The target is a DUF1840 domain-containing protein from Thiomicrospira.

Target sequence: MIRFKTKNHADVVMHDGIAQTLIKKMGASGTIPSALDHGMLVEAIEKLSKAAQQPSAQATPQQEAVNLSQRAQPLLELLEAARDNNESVMWQKTNSF

Starting nanobody, numbered sequentially along the chain: EVQLVESGGGLVQAGGSLRLFCAASGFTDDDYNTAWLRQAPGKRREWVALITDDGDTSYADSVKDRFTISRDNAKNTVSLQMNSLKPEDTAIYFCARFEFDGSTLWGQGTQVTVSS

All structures and binding effects here are inferred by computation, not observed in experiments.

The first design combines p.Thr57Asp in CDR2 with p.Glu99Met in CDR3 of the nanobody, and predicted binding is improved. Position 57 makes no lasting contact with the target as either residue. Glu99 makes none either, and Met99 only grazes the target's Lys5. These contacts do not explain the gain, and neither replacement can be credited alone. This design becomes the parent, the best so far, on which further replacements are made.

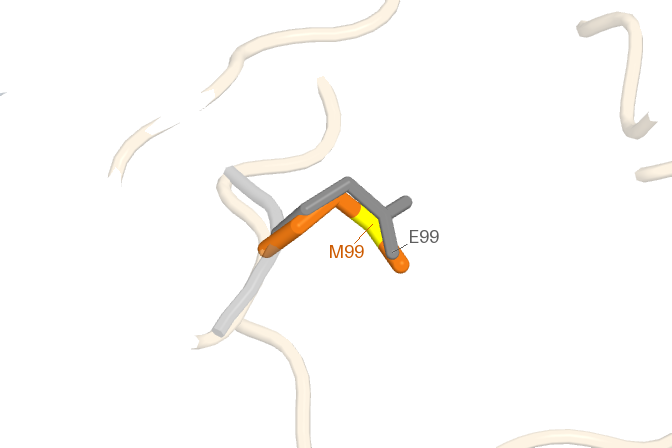
Close-up of p.Glu99Met, with no target residue near enough to draw; in close-ups, old side chains are gray, new ones orange and target residues blue. Throughout, dashed lines are the polar contacts of just the one model drawn; a bond that most other predictions lack is treated as absent in the text.

With p.Asn33Pro in CDR1 and p.Tyr59Glu in CDR2, predicted binding is essentially unchanged. Asn33 rests against the target's Met90 and hydrogen-bonds to its Gln92. Proline keeps the first contact but has no polar side chain for the second. The binder's Asp53 picks up a bond to Gln92, which may compensate, while its Arg44 loses a salt bridge to target Glu43. Position 59 brushes target Thr31 either way. The parent stays.

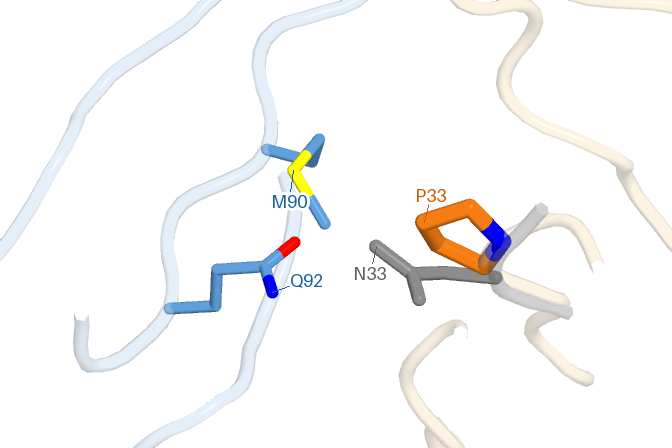
The p.Asn33Pro replacement beside target Met90 and Gln92.

Two CDR3 replacements, p.Phe98Trp and p.Thr104Leu, leave predicted binding reduced. In the parent, Phe98 lies against the target's Ala35 and Met90, a nonpolar patch well suited to a phenyl ring, and Thr104 just reaches target Glu87 and Ser88. The variant cannot be placed reliably on the target. Tryptophan may be too bulky, but the leucine could also be responsible, and neither is kept.

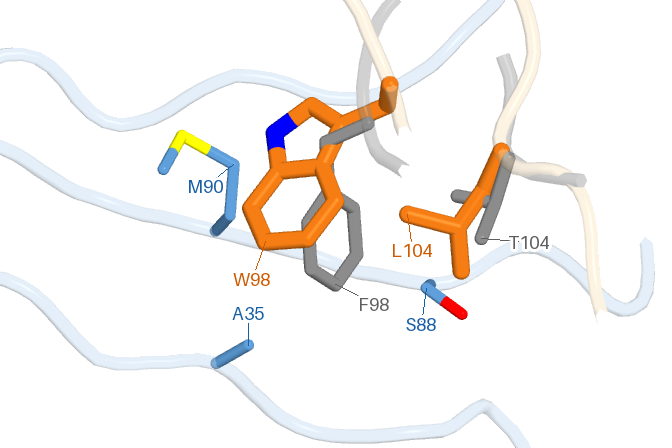
The p.Phe98Trp and p.Thr104Leu variant laid onto the parent's pose, with target Ala35, Ser88 and Met90.

On its own, p.Asp56Glu in CDR2 leaves predicted binding about the same. Asp56 skims the target's Ile32 and Pro33, and glutamate, with the same charge and one more methylene, reaches far enough to rest on Pro33. That extra contact seems to be worth little here, so the parent is retained.

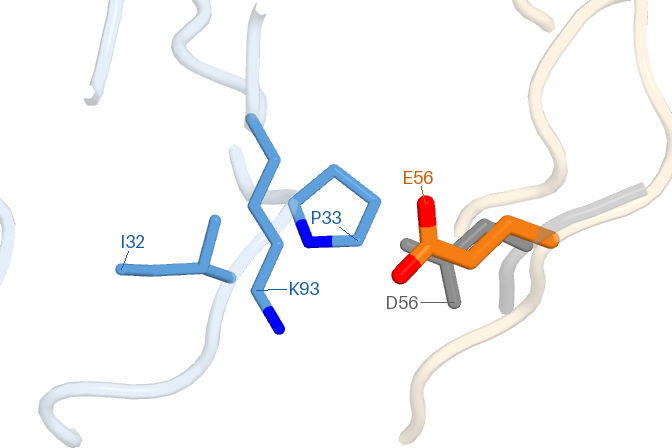
The p.Asp56Glu replacement near target Ile32, Pro33 and Lys93.

Pairing p.Thr52Leu in CDR2 with p.Asp101Tyr in CDR3 sharply reduces predicted binding. The parent's Thr52 sits against target Pro33, while Asp101 lightly touches target Thr6 and Lys7. Both replacements add bulk, and the tyrosine also removes a negative charge near a lysine. With no dependable model of the new complex, the cause remains open. The pair is dropped.

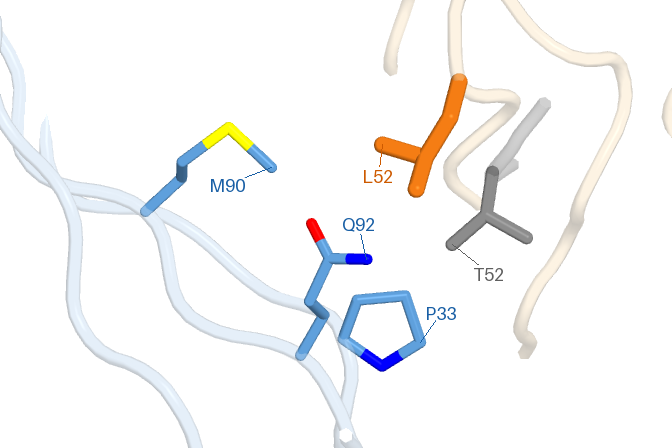
The p.Thr52Leu replacement with target Pro33, Met90 and Gln92.

The next design carries p.Phe98Leu alone, and predicted binding is greatly reduced. The parent's ring covers target Ala35 and Met90, whereas the leucine variant finds no convincing position on the target. Leucine is also hydrophobic, so that property is apparently not enough. The size and flat shape of phenylalanine probably matter, and Phe98 stays.

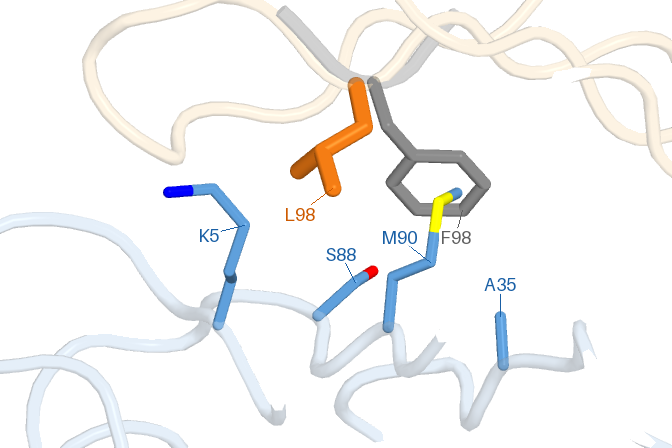
The p.Phe98Leu replacement among target Lys5, Ala35, Ser88 and Met90.

When p.Leu50Val and p.Ser58Asn are made together in CDR2, predicted binding is much reduced. Leu50 spans the target's Pro33, Ser34 and Met90. Ser58 also lies against Pro33 and hydrogen-bonds to its backbone. Valine has less reach than leucine, and asparagine puts its polar group farther out than serine does, so either could spoil the fit. The resulting complex is too uncertain to interpret, and the parent stands.

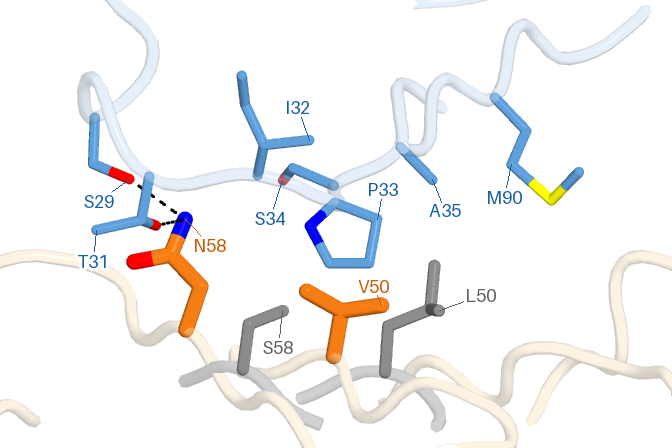
The p.Leu50Val and p.Ser58Asn replacements near target Pro33, Ser34 and Met90.

Combining p.Asn33Arg with p.Thr52Pro also brings a large reduction in predicted binding. The parent uses these positions to meet target Met90, Gln92 and Pro33, but no trustworthy arrangement emerges for the variant. Arginine puts a long, charged side chain beside a methionine, and proline may distort the CDR2 backbone. Their effects cannot be separated, and both are discarded.

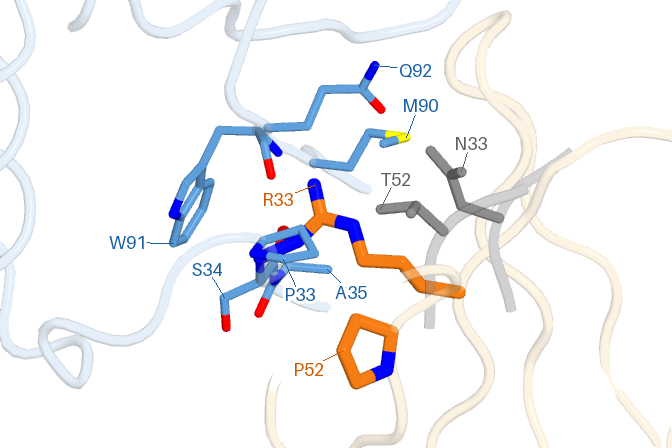
The p.Asn33Arg and p.Thr52Pro replacements with target Pro33, Met90 and Gln92.

For the single replacement p.Ser58Thr, predicted binding is reduced. Threonine keeps the hydroxyl that serine uses to bond to the backbone of target Pro33, yet the variant's placement becomes uncertain. The added methyl group may crowd the proline or turn the hydroxyl away, which suggests a tight spot. Ser58 is kept.

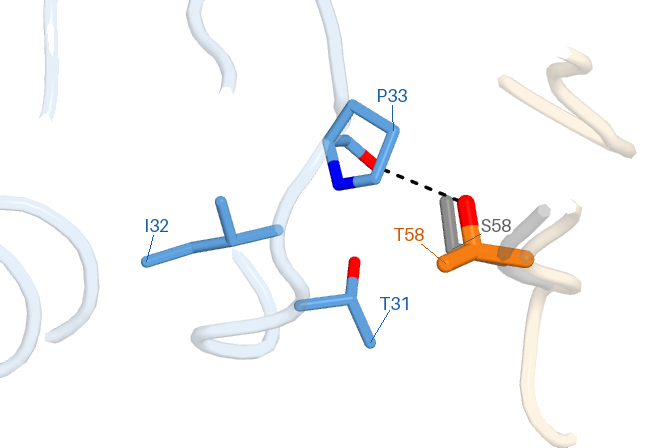
The p.Ser58Thr replacement beside target Thr31, Ile32 and Pro33.

The next design joins p.Asn33Tyr with p.Asp56Glu, and predicted binding is greatly improved. Like the asparagine, Tyr33 contacts target Met90 and hydrogen-bonds to Gln92, but it also reaches target Lys5. An aromatic ring can lie along the nonpolar parts of methionine and lysine while its hydroxyl remains available for bonding. Glu56 again rests on target Pro33. Since it made little difference alone, the tyrosine is the likelier source of the gain, though the two may cooperate.

The nanobody also shifts on the target. Its framework Trp47 trades Ser34 for Ala35 and Met40, its Phe98 adds Leu36, and its Arg45 loses contact with Asp37, including a salt bridge. This design becomes the parent.

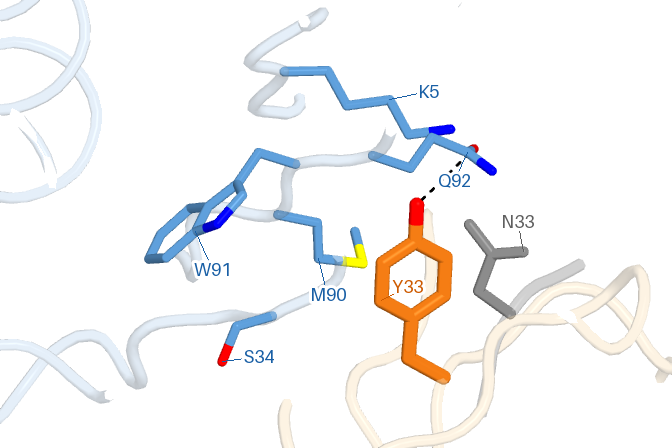
The p.Asn33Tyr replacement with target Lys5, Met90 and Gln92.

Adding p.Thr34Ala in CDR1 improves predicted binding. Neither threonine nor alanine holds a contact with the target, so contacts offer no explanation. The smaller side chain might act indirectly, by changing how the neighboring Tyr33 is presented. Ala34 is carried into the new parent.

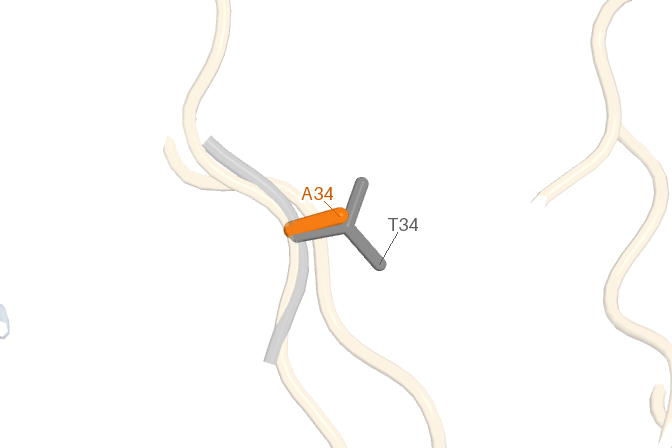
The p.Thr34Ala replacement, with no target residue near enough to draw.

With p.Leu50Asn and p.Thr52Leu, predicted binding is strongly reduced. In the current parent, Leu50 meets target Pro33 and Ser34, and Thr52 meets target Pro33 and Gln92. The nanobody now moves, and both positions leave Pro33. Asn50 contacts Met90 and hydrogen-bonds to Gln92, while Leu52 lies against Lys5, Met90 and Gln92.

The binder's Tyr33 gives up Gln92 for a bond to the backbone of target Lys5, and its Trp47 reaches target Pro33. Binder Asp31 gains a salt bridge to target Lys7, but the one between binder Arg44 and target Glu43 is lost. The new contacts apparently cannot make up for the old arrangement, so the parent stays.

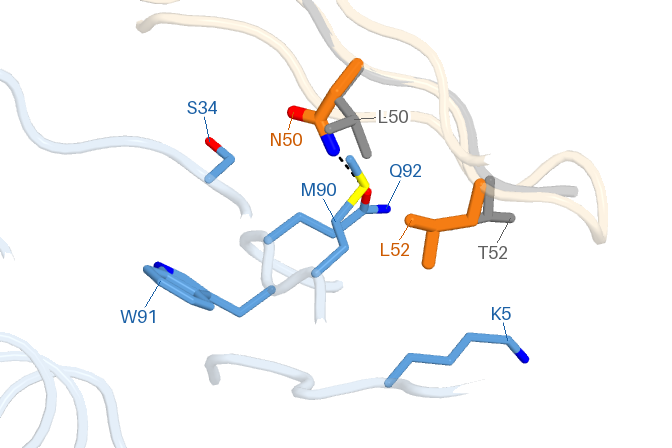
The p.Leu50Asn and p.Thr52Leu replacements, with the old binder laid onto the new pose near target Lys5, Met90 and Gln92.

Another CDR2 pair, p.Leu50Ser and p.Asp54Thr, gives heavily reduced predicted binding. Serine is probably too small and polar to stand in for leucine against target Pro33 and Ser34. Threonine removes the carboxylate with which Asp54 hydrogen-bonds to target Gln92. Either loss could matter, and the variant has no well-defined binding mode. Neither is adopted.

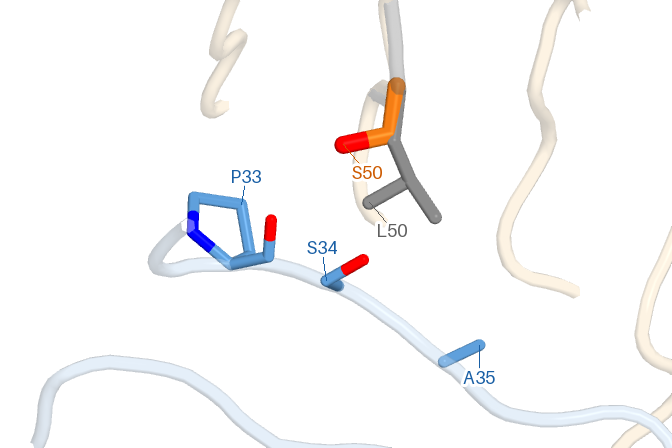
The p.Leu50Ser replacement, laid onto the parent's pose beside target Pro33, Ser34 and Ala35.

Making p.Tyr33Asp together with p.Glu56Asp greatly reduces predicted binding, and leaves the complex poorly defined. In the parent, Tyr33 lies against target Lys5, Met90 and Gln92, and both it and Glu56 hydrogen-bond to Gln92. Aspartate at 33 swaps a broad ring for a short, charged group beside the methionine, while aspartate at 56 has less reach. Earlier parents tolerate Asp56, so position 33 is the stronger suspect, though it is not tested alone. The parent is kept.

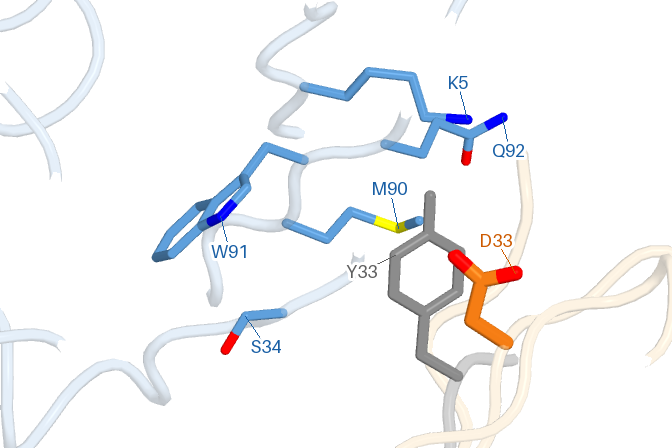
The p.Tyr33Asp replacement with target Lys5, Met90 and Gln92.

Under p.Leu50Phe and p.Ser58Gly, predicted binding is markedly reduced. Phe50 keeps leucine's contacts with target Pro33 and Ser34 and adds Ala35. Gly58 has no hydroxyl, loses the bond to the Pro33 backbone and only skims target Ile32 and Pro33. Elsewhere, binder Glu56 gains contact and a backbone hydrogen bond with target Lys93. However, binder Tyr33 no longer lies against target Gln92, Trp47 leaves target Ser29, and the Arg44 salt bridge breaks. The missing hydroxyl, the larger ring or both may be responsible, and the design is set aside.

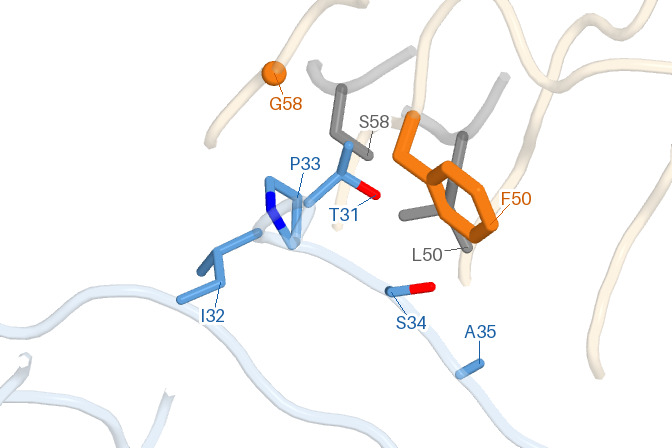
The p.Leu50Phe and p.Ser58Gly replacements along target Thr31 to Ala35.

Introducing p.Ser58Asp in CDR2 and p.Ser103Asp in CDR3 leaves predicted binding severely reduced, with no reliable placement on the target. Ser58 can donate a hydrogen bond to the backbone carbonyl of target Pro33, which a charged aspartate cannot. Ser103 has only a glancing contact with target Ser88. Position 58 is the more plausible cause, but the second added charge may contribute. Both serines remain.

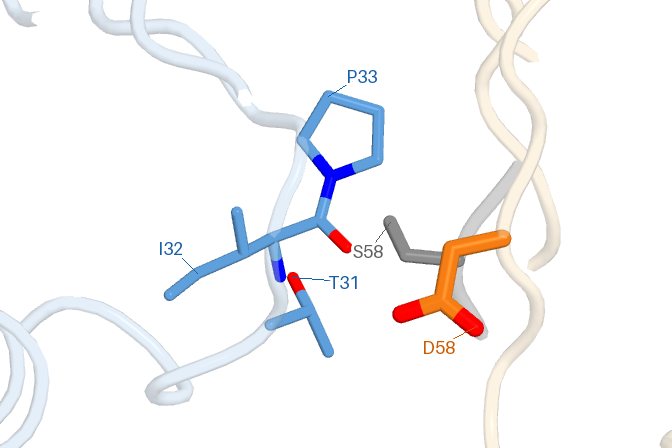
The p.Ser58Asp replacement beside target Thr31, Ile32 and Pro33.

A design with p.Asp54Lys and p.Phe98Leu shows greatly reduced predicted binding and an unresolved binding mode. Lysine reverses the charge of a residue that bonds to target Gln92. Leucine removes a ring that now spans target Ala35, Leu36, Asp37 and Met90. Because p.Phe98Leu alone causes a large drop in an earlier parent, it may be sufficient here, leaving the effect of lysine unknown. The parent stays.

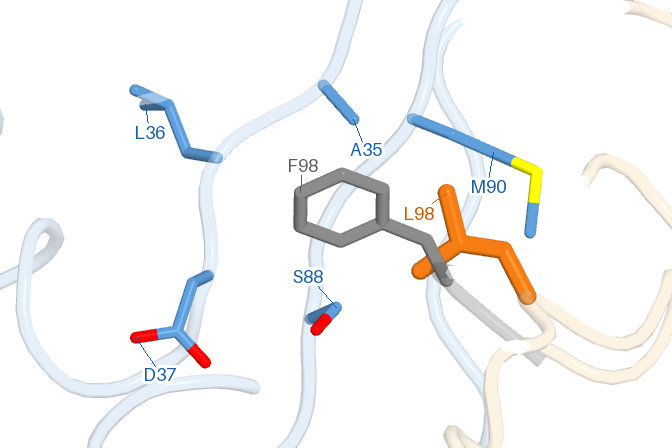
The p.Phe98Leu replacement among target Ala35, Leu36, Asp37 and Met90.

The best design overall carries p.Asn33Tyr, p.Thr34Ala, p.Asp56Glu, p.Thr57Asp and p.Glu99Met. Its predicted binding is greatly improved over the start, and its interface is modelled with confidence.

Final sequence: EVQLVESGGGLVQAGGSLRLFCAASGFTDDDYYAAWLRQAPGKRREWVALITDDGEDSYADSVKDRFTISRDNAKNTVSLQMNSLKPEDTAIYFCARFMFDGSTLWGQGTQVTVSS

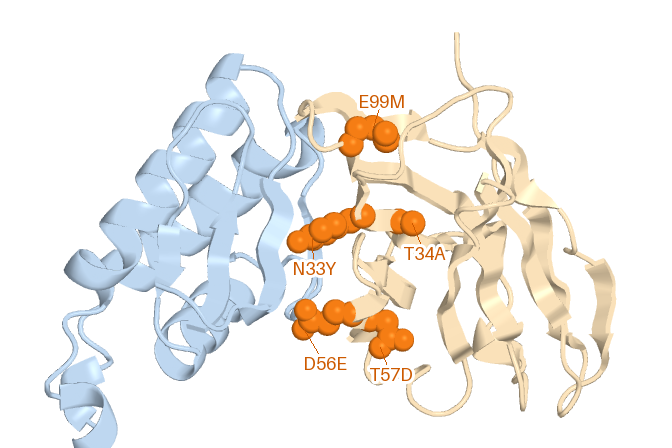
The final complex, with the target pale blue, the binder pale orange and side chains that differ from the start shown as orange spheres.

For this target, the predictions favor aromatic side chains around its Met90. On the binder, that means tyrosine at 33, which also reaches target Lys5 and Gln92, and phenylalanine at 98, which extends over target Ala35 to Asp37. Binder Phe100 adds further contact with Lys5 and Met90. Around target Pro33, they favor the close fit of binder Leu50, Thr52 and Ser58, with a small, unbranched hydrogen-bond donor at 58.

Polar groups complete the modelled interface. Binder Tyr33, Asp54 and Glu56 hydrogen-bond to target Gln92, Thr104 and Trp106 to target Asp37, and the Gly102 backbone to target Ser88. In the framework, Trp47 covers target Ala35 and Met40, and Arg44 pairs with target Glu43. Most of these roles are not tested individually. Ala34 is favored without a direct contact, as is the Asp57 and Met99 pair with almost none.

The clearest things to avoid are leucine at binder position 98 and threonine at 58, each of which reduces predicted binding alone. Charged residues at 33, other replacements at 58 and changes at 50, 52 or 54 also fare poorly in the predictions, although that evidence comes only from paired replacements.